# A nanobody against a helix and loop of a riboflavin-pathway enzyme

The site on this actinomycete enzyme, diaminohydroxyphosphoribosylaminopyrimidine deaminase/5-amino-6-(5-phosphoribosylamino)uracil reductase, poses a problem of mixed chemistry. A helix presents charged and polar side chains among hydrophobic ones, while a nearby loop exposes its backbone. A binder must cover the nonpolar surface without stranding polar groups that it shields from water. All structures and binding effects described here are computed, not measured, and may be mistaken.

Target sequence: MSGPTGADRRWLNAAIELSRHSPPAPDRYAVGALVVGGDGTVLATGYTGEADPRDHAEEAALAKLAGRSGPDLSHATIYSSLEPCTTRASRLASCTGLILAAGIRRVVLALREPLVFADCHGVETLRRGGVEVVEIGDLAPSVRRINAHVLDDRRRPPDGAAG

Starting nanobody sequence: QVQLVESGGGVVQPGRSLRLSCAASGSVFDILITGWYRQAPGKQRELVASILVSKDRTNYADSVKGRFTISRDNSKNTMYLQMNSLKPEDTAVYYCYALQYVRTPSGKITLEFYWGQGTQVTVSS

Backbone model:
């Protein structure tokens, strides 16, 4: 069982930095992700809306590694500024599903989704799938500031939690 | 790896302007993101402005939007921060930084933060 390392903190900070450049959208989190191999090689990066307006950061990063010749990800870590999603209305697979299917066994994140209800349990779903989840919670305030457009309850309708 | 040196700090009155420079040397290629952070006494470093290099896309902290402008002059390997309408709360040490892909001696590609030494900006009457 391993906690966060100095390298984990550095790569999560890189993911957070990348998230700042997600195209703006009033009802969507700005998220950044890195996939790093067991030897410390940065294999892919991704950010919300990178290639397709509907892309999540994890999806964008993992798509770059897909295919028959893709690297073995069983010793890789994915760094995500925000907890990976468990459900998506517009996609066949969630980000947690993609991470599990990729064979990734370690996830590092800064912020759990603050408005999570019973249907959004990314950390629990990953852990049940045998994935180690490491939270670097002192980086969460930066992620909250980047995502104030979603998290500010004065800008959301009272019944308007988006699905 | 890139080496970064800031200049242009100083003491100015509120409402005035300064332009900071960040000269890059060494390996200046493969920079993913570059920009400016600042740190006031007793506070943590905070983002001021950054550029996603491949898209030339800028990002600004809310506290500086409309007053500060980040830019680059690639012919000089220099990044600038134009700071207009300065306020006392802008007083801080300003650091330029780069998030850069770096090849290790073993041939692996990693991603690293590199920082300048900082330049002091003081806004007071």
């Amino acid at each position: 069982m391993s906690g966060p390392t100095g390298a984990d903190r550095r790569w999560l900070n890189a993911a957070i930095e990348l998230s700042r450049h997600s195209p703006p959208a009033p009802d969507r989190y700005a998220v950044g992700a890195l996939v790093v191999g067991g030897d410390g090689t940065v294999l892919a990066t991704g950010y919300t809306g990178e290639a397709d307006p509907r892309d999540h950061a994890e999806e964008a990063a993992l798509a770059k590694l897909a295919g028959r010749s893709g690297p073995d990800l069983s010793h890789a870590t994915i760094y995500s500024s925000l907890e990976p999603c468990t459900t998506r209305a517009s996609r066949l697979a969630s980000c947690t599903g993609l991470i599990l299917a990729a064979g990734i066994r370690r996830v590092v994140l800064a912020l759990r989704e603050p408005l999570v209800f019973a249907d959004c349990h990314g950390v629990e779903t990953l852990r049940r799938g045998g994935v180690e989840v490491v939270e670097i919670g002192d980086l969460a305030p930066s992620v909250r500031r980047i995502n104030a457009h979603v998290l500010d309850d004065r800008r959301r309708p009272p019944d308007g939690a988006a699905g | 790896q890139v080496q970064l040196v800031e200049s242009g700090g100083g003491v100015v009155q509120p409402g005035r302007s300064l332009r900071l420079s960040c000269a890059a040397s060494g390996s200046v290629f493969d920079i993913l993101i570059t920009g400016w952070y600042r740190q006031a006494p007793g506070k943590q470093r905070e983002l001021v402005a950054s550029i996603l290099v491949s898209k030339d896309r800028t990002n600004y902290a809310d506290s500086v939007k409309g007053r500060f402008t980040i830019s680059r002059d690639n012919s000089k390997n220099t990044m600038y921060l134009q700071m207009n309408s300065l306020k006392p709360e802008d007083t801080a040490v300003y650091y330029c930084y780069a998030l850069q892909y770096v090849r290790t001696p073993s041939g692996k590609i990693t991603l690293e933060f590199y920082w300048g030494q900082g330049t002091q900006v003081t806004v007071s009457s």

Numbering is sequential along each chain and follows no antibody scheme. Every edit is in the binder, and each mutant is compared with the parent sequence, the best design so far.

## The CDR2 face of the helix

The first mutant combines Ser50Gly in CDR2 with Ile109Leu in CDR3. Ser50 hydrogen-bonds to target His21, and Ile109 pairs backbone to backbone with target Val42. The call is a steep fall in predicted binding. Leu109 keeps the pairing, but Gly50 hardly reaches His21, and binder Arg57 stops packing against that histidine. The missing hydroxyl is a plausible cause, although the edits are not separated.

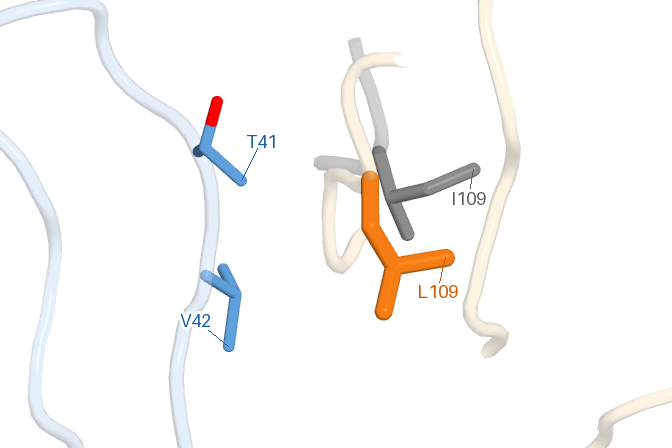
Ile109Leu beside target Thr41 and Val42, with the old side chain gray, the new one orange and target residues blue. In every panel, a dashed line is a polar contact in that particular model; a bond that most other predictions lack is treated as absent in the text.

Ser50Val is next joined by Leu52Val, at a CDR2 leucine resting against target His21 and Tyr47. The computed effect is strongly unfavorable. No reliable pose emerges, so the lost hydroxyl and the shortened leucine both remain suspects.

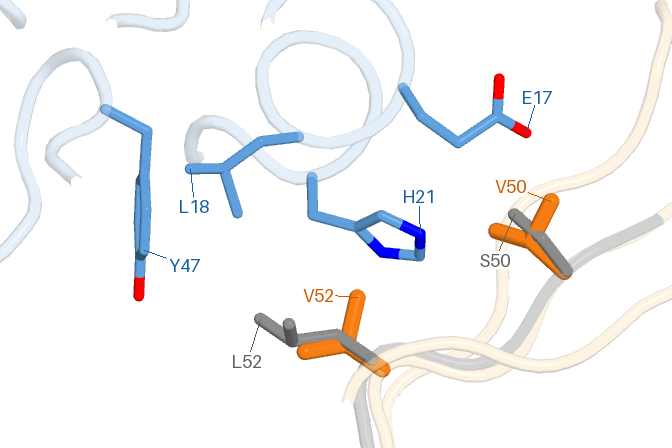
Leu52Val and Ser50Val, overlaid on the parent pose, with target Glu17, Leu18, His21 and Tyr47.

Ser50Tyr replaces the same serine, while Leu99Val shortens a CDR3 residue touching target Ala14. Introducing the pair greatly lowers predicted affinity and leaves the pose uncertain. Tyrosine may be too bulky here, but the valine could also contribute.

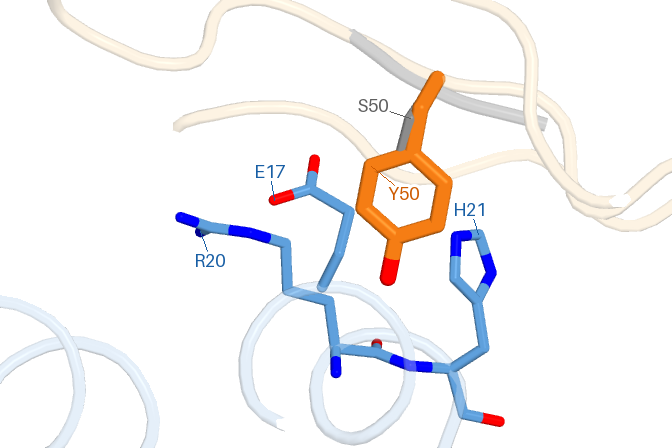
Ser50Tyr, overlaid on the parent pose, with target Glu17, Arg20 and His21.

## CDR3 along the target loop

Lys108Arg and Leu111Met alter CDR3 residues lying against target Asp39 and Leu34, respectively. Predicted binding rises, and this mutant becomes the parent sequence. Arg108 adds a salt bridge to Asp39, Met111 reaches target Val42 as well as Leu34, and binder Thr110 gains a hydrogen bond to the backbone of target Gly40. Charge pairing and a flexible hydrophobic chain could both help, so neither edit can claim the gain alone.

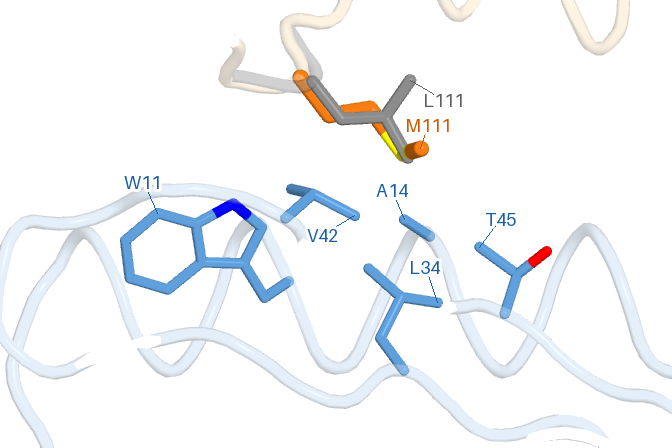
Leu111Met among target Trp11, Ala14, Leu34, Val42 and Thr45.

Thr110Ile replaces the threonine now bonded to target Gly40. The modelled effect on binding is highly unfavorable. Isoleucine only grazes target Gly40 and Val42, and binder Glu112 loses its packing against target Arg10. Both side chains are β-branched, which points to the hydroxyl as the useful feature.

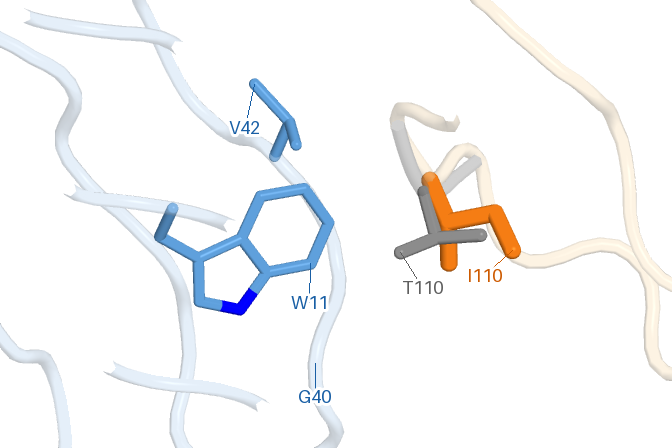
Thr110Ile near target Trp11, Gly40 and Val42.

## Contacts across the helix and loop

Ser50Ala removes only the hydroxyl that bonds to target His21. This edit sharply lowers expected affinity, and no dependable pose is found. Alanine adds no bulk, so the hydrogen bond itself probably matters.

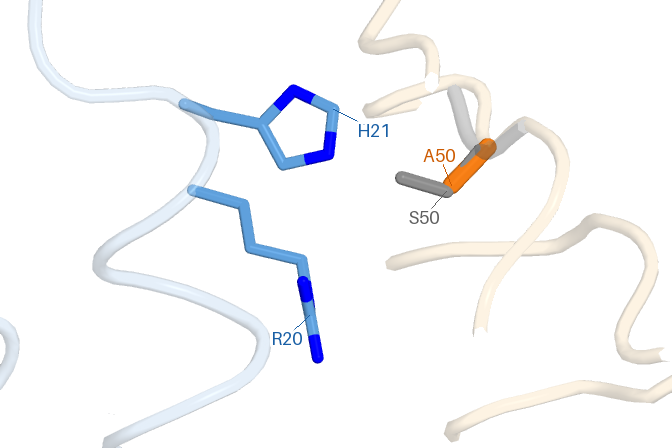
Ser50Ala, overlaid on the parent pose, with target Arg20 and His21.

Ile33Leu changes a CDR1 residue set against target Glu17 and Leu18, and the accompanying Tyr101Asp changes a CDR3 ring against target Val42. Predicted binding is far down, with the pose unresolved. Altered branching or a charge beside the hydrophobic valine might be responsible.

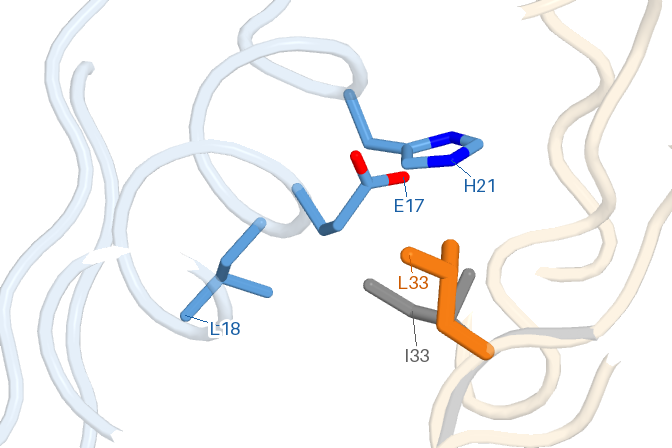
Ile33Leu, overlaid on the parent pose, with target Glu17, Leu18 and His21.

Arg57Leu is combined with Ile109Leu. In CDR2, Arg57 lies against target His21 and hydrogen-bonds to it through both backbone and side chain, while Ile109 pairs with target Val42. The computed effect is severely unfavorable. Both leucines retain their backbone bonds, but the arginine's side-chain contacts vanish, which may explain part of the loss.

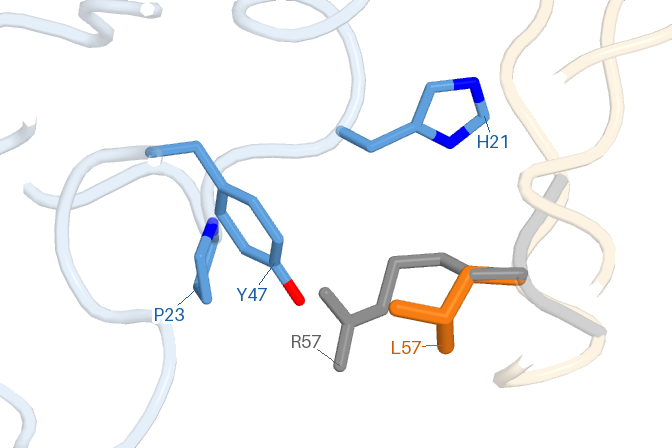
Arg57Leu with target His21, Pro23 and Tyr47.

Ile109Tyr alone places a ring on the residue whose backbone meets target Val42. Introducing it lowers predicted affinity. The pairing survives, while binder Arg108 shifts its packing from target Asp39 to Thr41. The side chain may therefore act indirectly, by shaping CDR3.

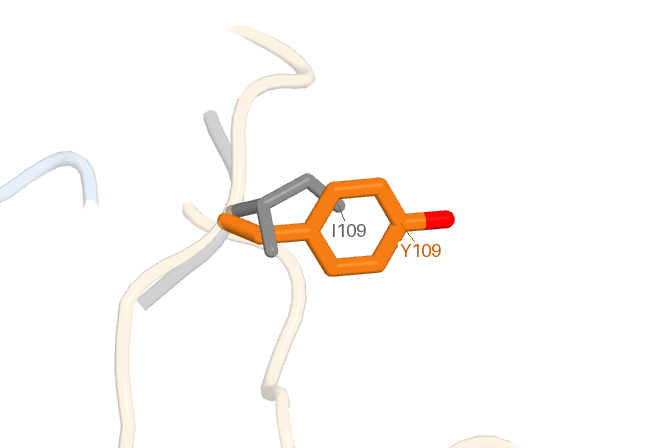
Ile109Tyr, with no target residue close enough to be drawn.

Ser50Thr adds a methyl group to the serine bonded to target His21. The call is a large drop in predicted binding. Threonine presses against target Arg20 and His21 without making the hydrogen bond. Binder Asn59 also loses contact with Arg20, and Thr110 its bond to target Gly40. The methyl group probably keeps the hydroxyl from its proper position.

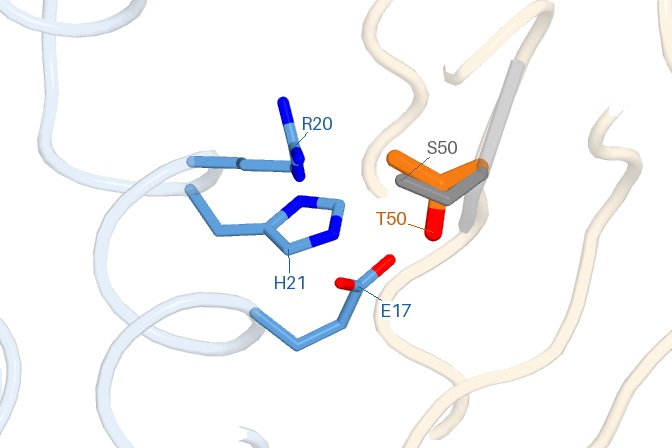
Ser50Thr with target Glu17, Arg20 and His21.

Ile33Val trims the side chain covering target Glu17 and Leu18. The modelled effect is very unfavorable. Valine makes only glancing contact with target Glu17 and His21, suggesting that it is too short to fill the space.

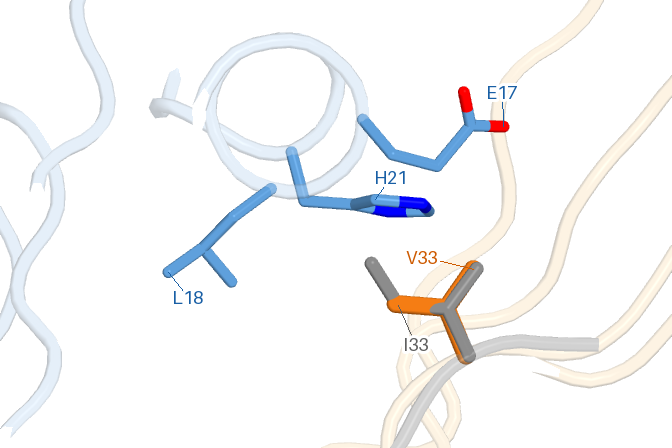
Ile33Val with target Glu17, Leu18 and His21.

## The loop edge and the flanks of the helix

Arg108Asn puts a short, neutral amide in place of the arginine salt-bridged to target Asp39. The edit raises predicted affinity and is carried into the parent sequence. Asn108 hydrogen-bonds to the Asp39 backbone and to target Thr41, although binder Tyr37 loses a bond to target Arg20. An exposed salt bridge often yields little in water, and a shorter chain may fit the loop at less cost in flexibility.

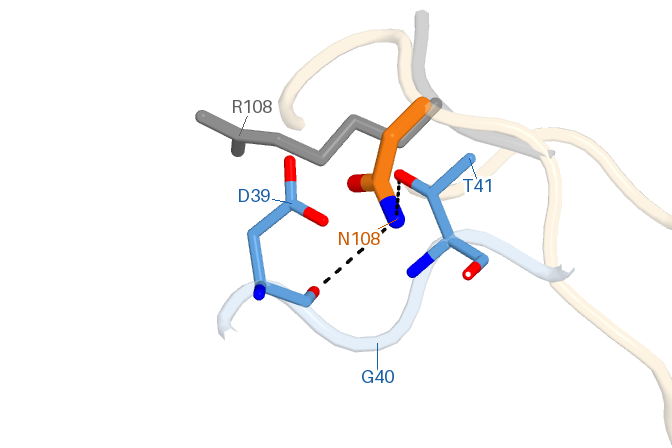
Arg108Asn with target Asp39, Gly40 and Thr41.

Thr110Met substitutes a long nonpolar chain for the threonine bonded to target Gly40. Expected binding falls steeply, and the complex cannot be placed with confidence. Like isoleucine, methionine offers no hydroxyl to the backbone.

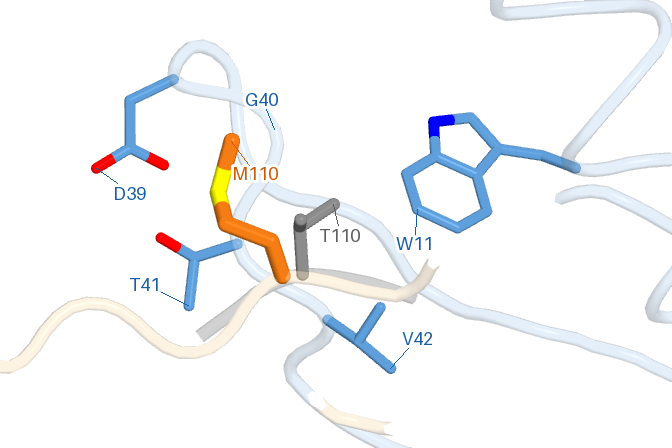
Thr110Met with target Trp11, Asp39, Gly40, Thr41 and Val42.

Leu52Tyr enlarges the residue against target His21 and Tyr47, while Ile109Val shortens the one paired with target Val42. The computed effect is strongly unfavorable. Without a trustworthy pose, crowding at position 52 cannot be distinguished from a change in CDR3 shape.

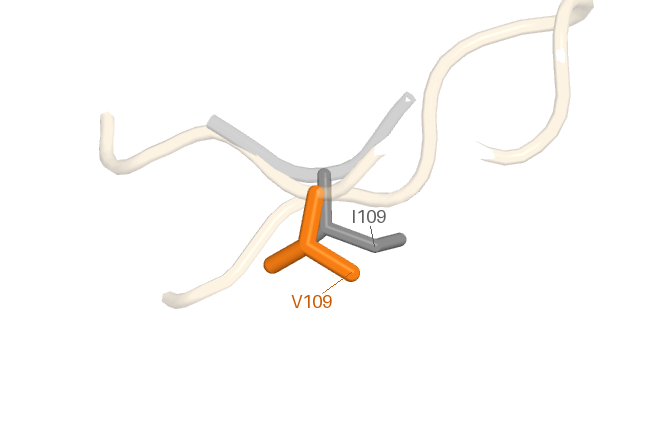
Ile109Val, overlaid on the parent pose, with no target residue close enough to be drawn.

Tyr97Thr removes a ring at the base of CDR3 that both contacts and hydrogen-bonds to target Glu17. Introducing threonine greatly reduces predicted affinity and yields no credible pose. Its hydroxyl probably sits too near the backbone to reach the carboxylate.

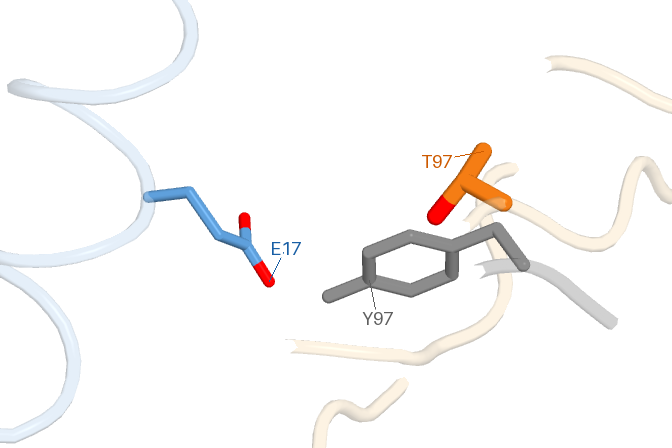
Tyr97Thr with target Glu17.

Thr110Gly deletes the side chain bonded to target Gly40. Predicted binding is far down. Gly110 scarcely meets the loop, and binder Asn108 loses its bond to target Thr41, although the Met111 backbone gains one to target Arg10. Since larger and smaller replacements alike fare poorly, the hydroxyl appears to matter more than size.

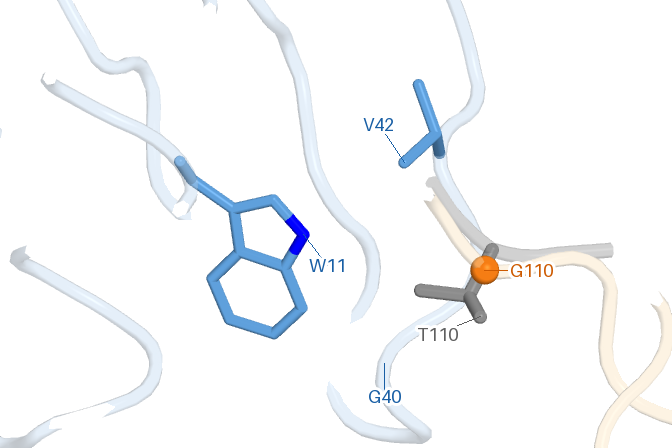
Thr110Gly near target Trp11, Gly40 and Val42.

Asn59Trp enlarges a CDR2 residue resting on target Arg20. The modelled effect is unfavorable. Tryptophan still lies against the arginine, a pairing that is often productive, so the contacts do not explain the decline.

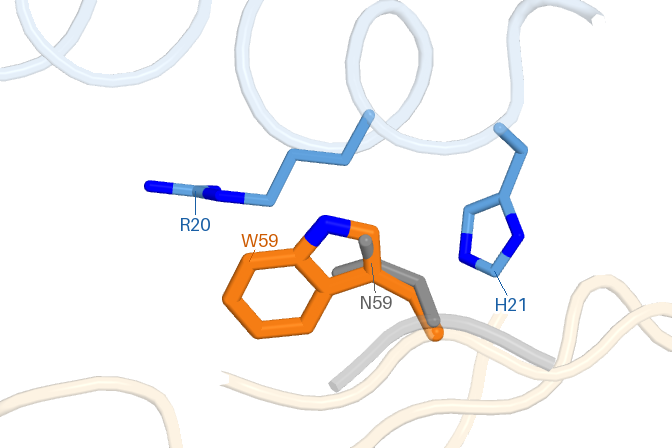
Asn59Trp with target Arg20 and His21.

Arg57Leu, now alone, replaces an arginine that engages target His21 and, in this parent, also hydrogen-bonds to target Tyr47. It lowers predicted affinity. Only its backbone bond to His21 remains. Binder Lys55 gains bonds to target Tyr47 and the Glu50 backbone, and binder Tyr37 to target Arg20, but these apparently fail to compensate. The decline is milder than with Ile109Leu present, although the parents differ.

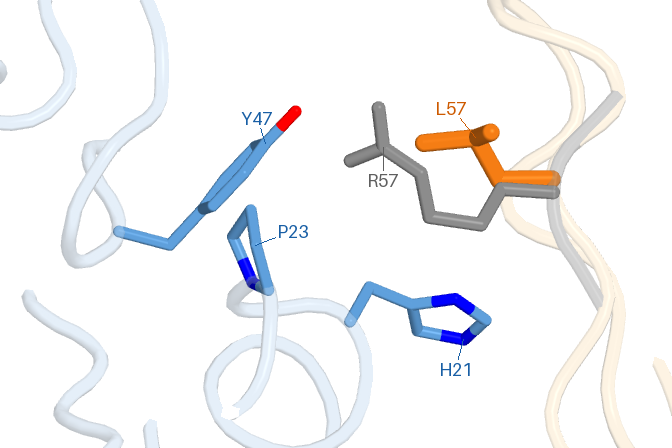
Arg57Leu alone, with target His21, Pro23 and Tyr47.

## What the target asks of a binder

The best design differs from the start by Lys108Asn and Leu111Met. It is predicted to bind better, with a confidently modelled interface.

Final sequence: QVQLVESGGGVVQPGRSLRLSCAASGSVFDILITGWYRQAPGKQRELVASILVSKDRTNYADSVKGRFTISRDNSKNTMYLQMNSLKPEDTAVYYCYALQYVRTPSGNITMEFYWGQGTQVTVSS

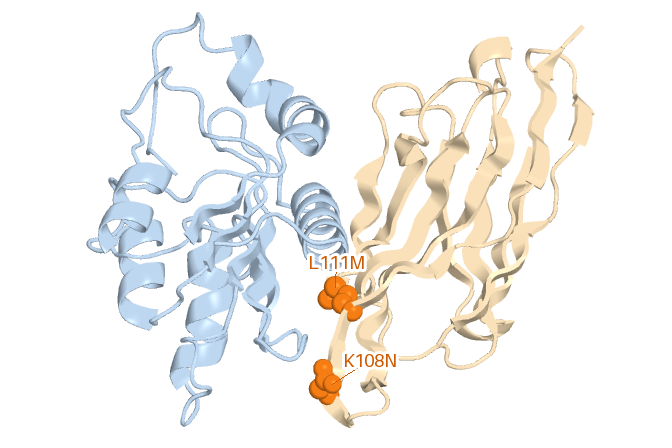
The final complex, with the target pale blue, the binder pale orange and the side chains that differ from the start as orange spheres.

Along the helix, the predictions favor precisely placed polar groups. Target His21 is best served by a small hydroxyl from Ser50 and the long polar chain of Arg57, with Leu52 alongside. Target Glu17 calls for the reach of Tyr97, and the patch it forms with Leu18 for the full length of Ile33. Binder Tyr37 also bonds to Glu17, and Glu112 forms a salt bridge with target Arg10, although neither position is varied here.

At the loop, the predictions favor hydrogen bonds to the target backbone: a short amide at binder position 108, main-chain pairing from Ile109 and a hydroxyl from Thr110. Met111 covers target Leu34 and Val42, though its separate contribution is unknown. The changes to avoid are removing or crowding the hydroxyl at 50, removing the one at 110, shortening the side chains at 33, 57 or 97, and adding large rings at 59 or 109.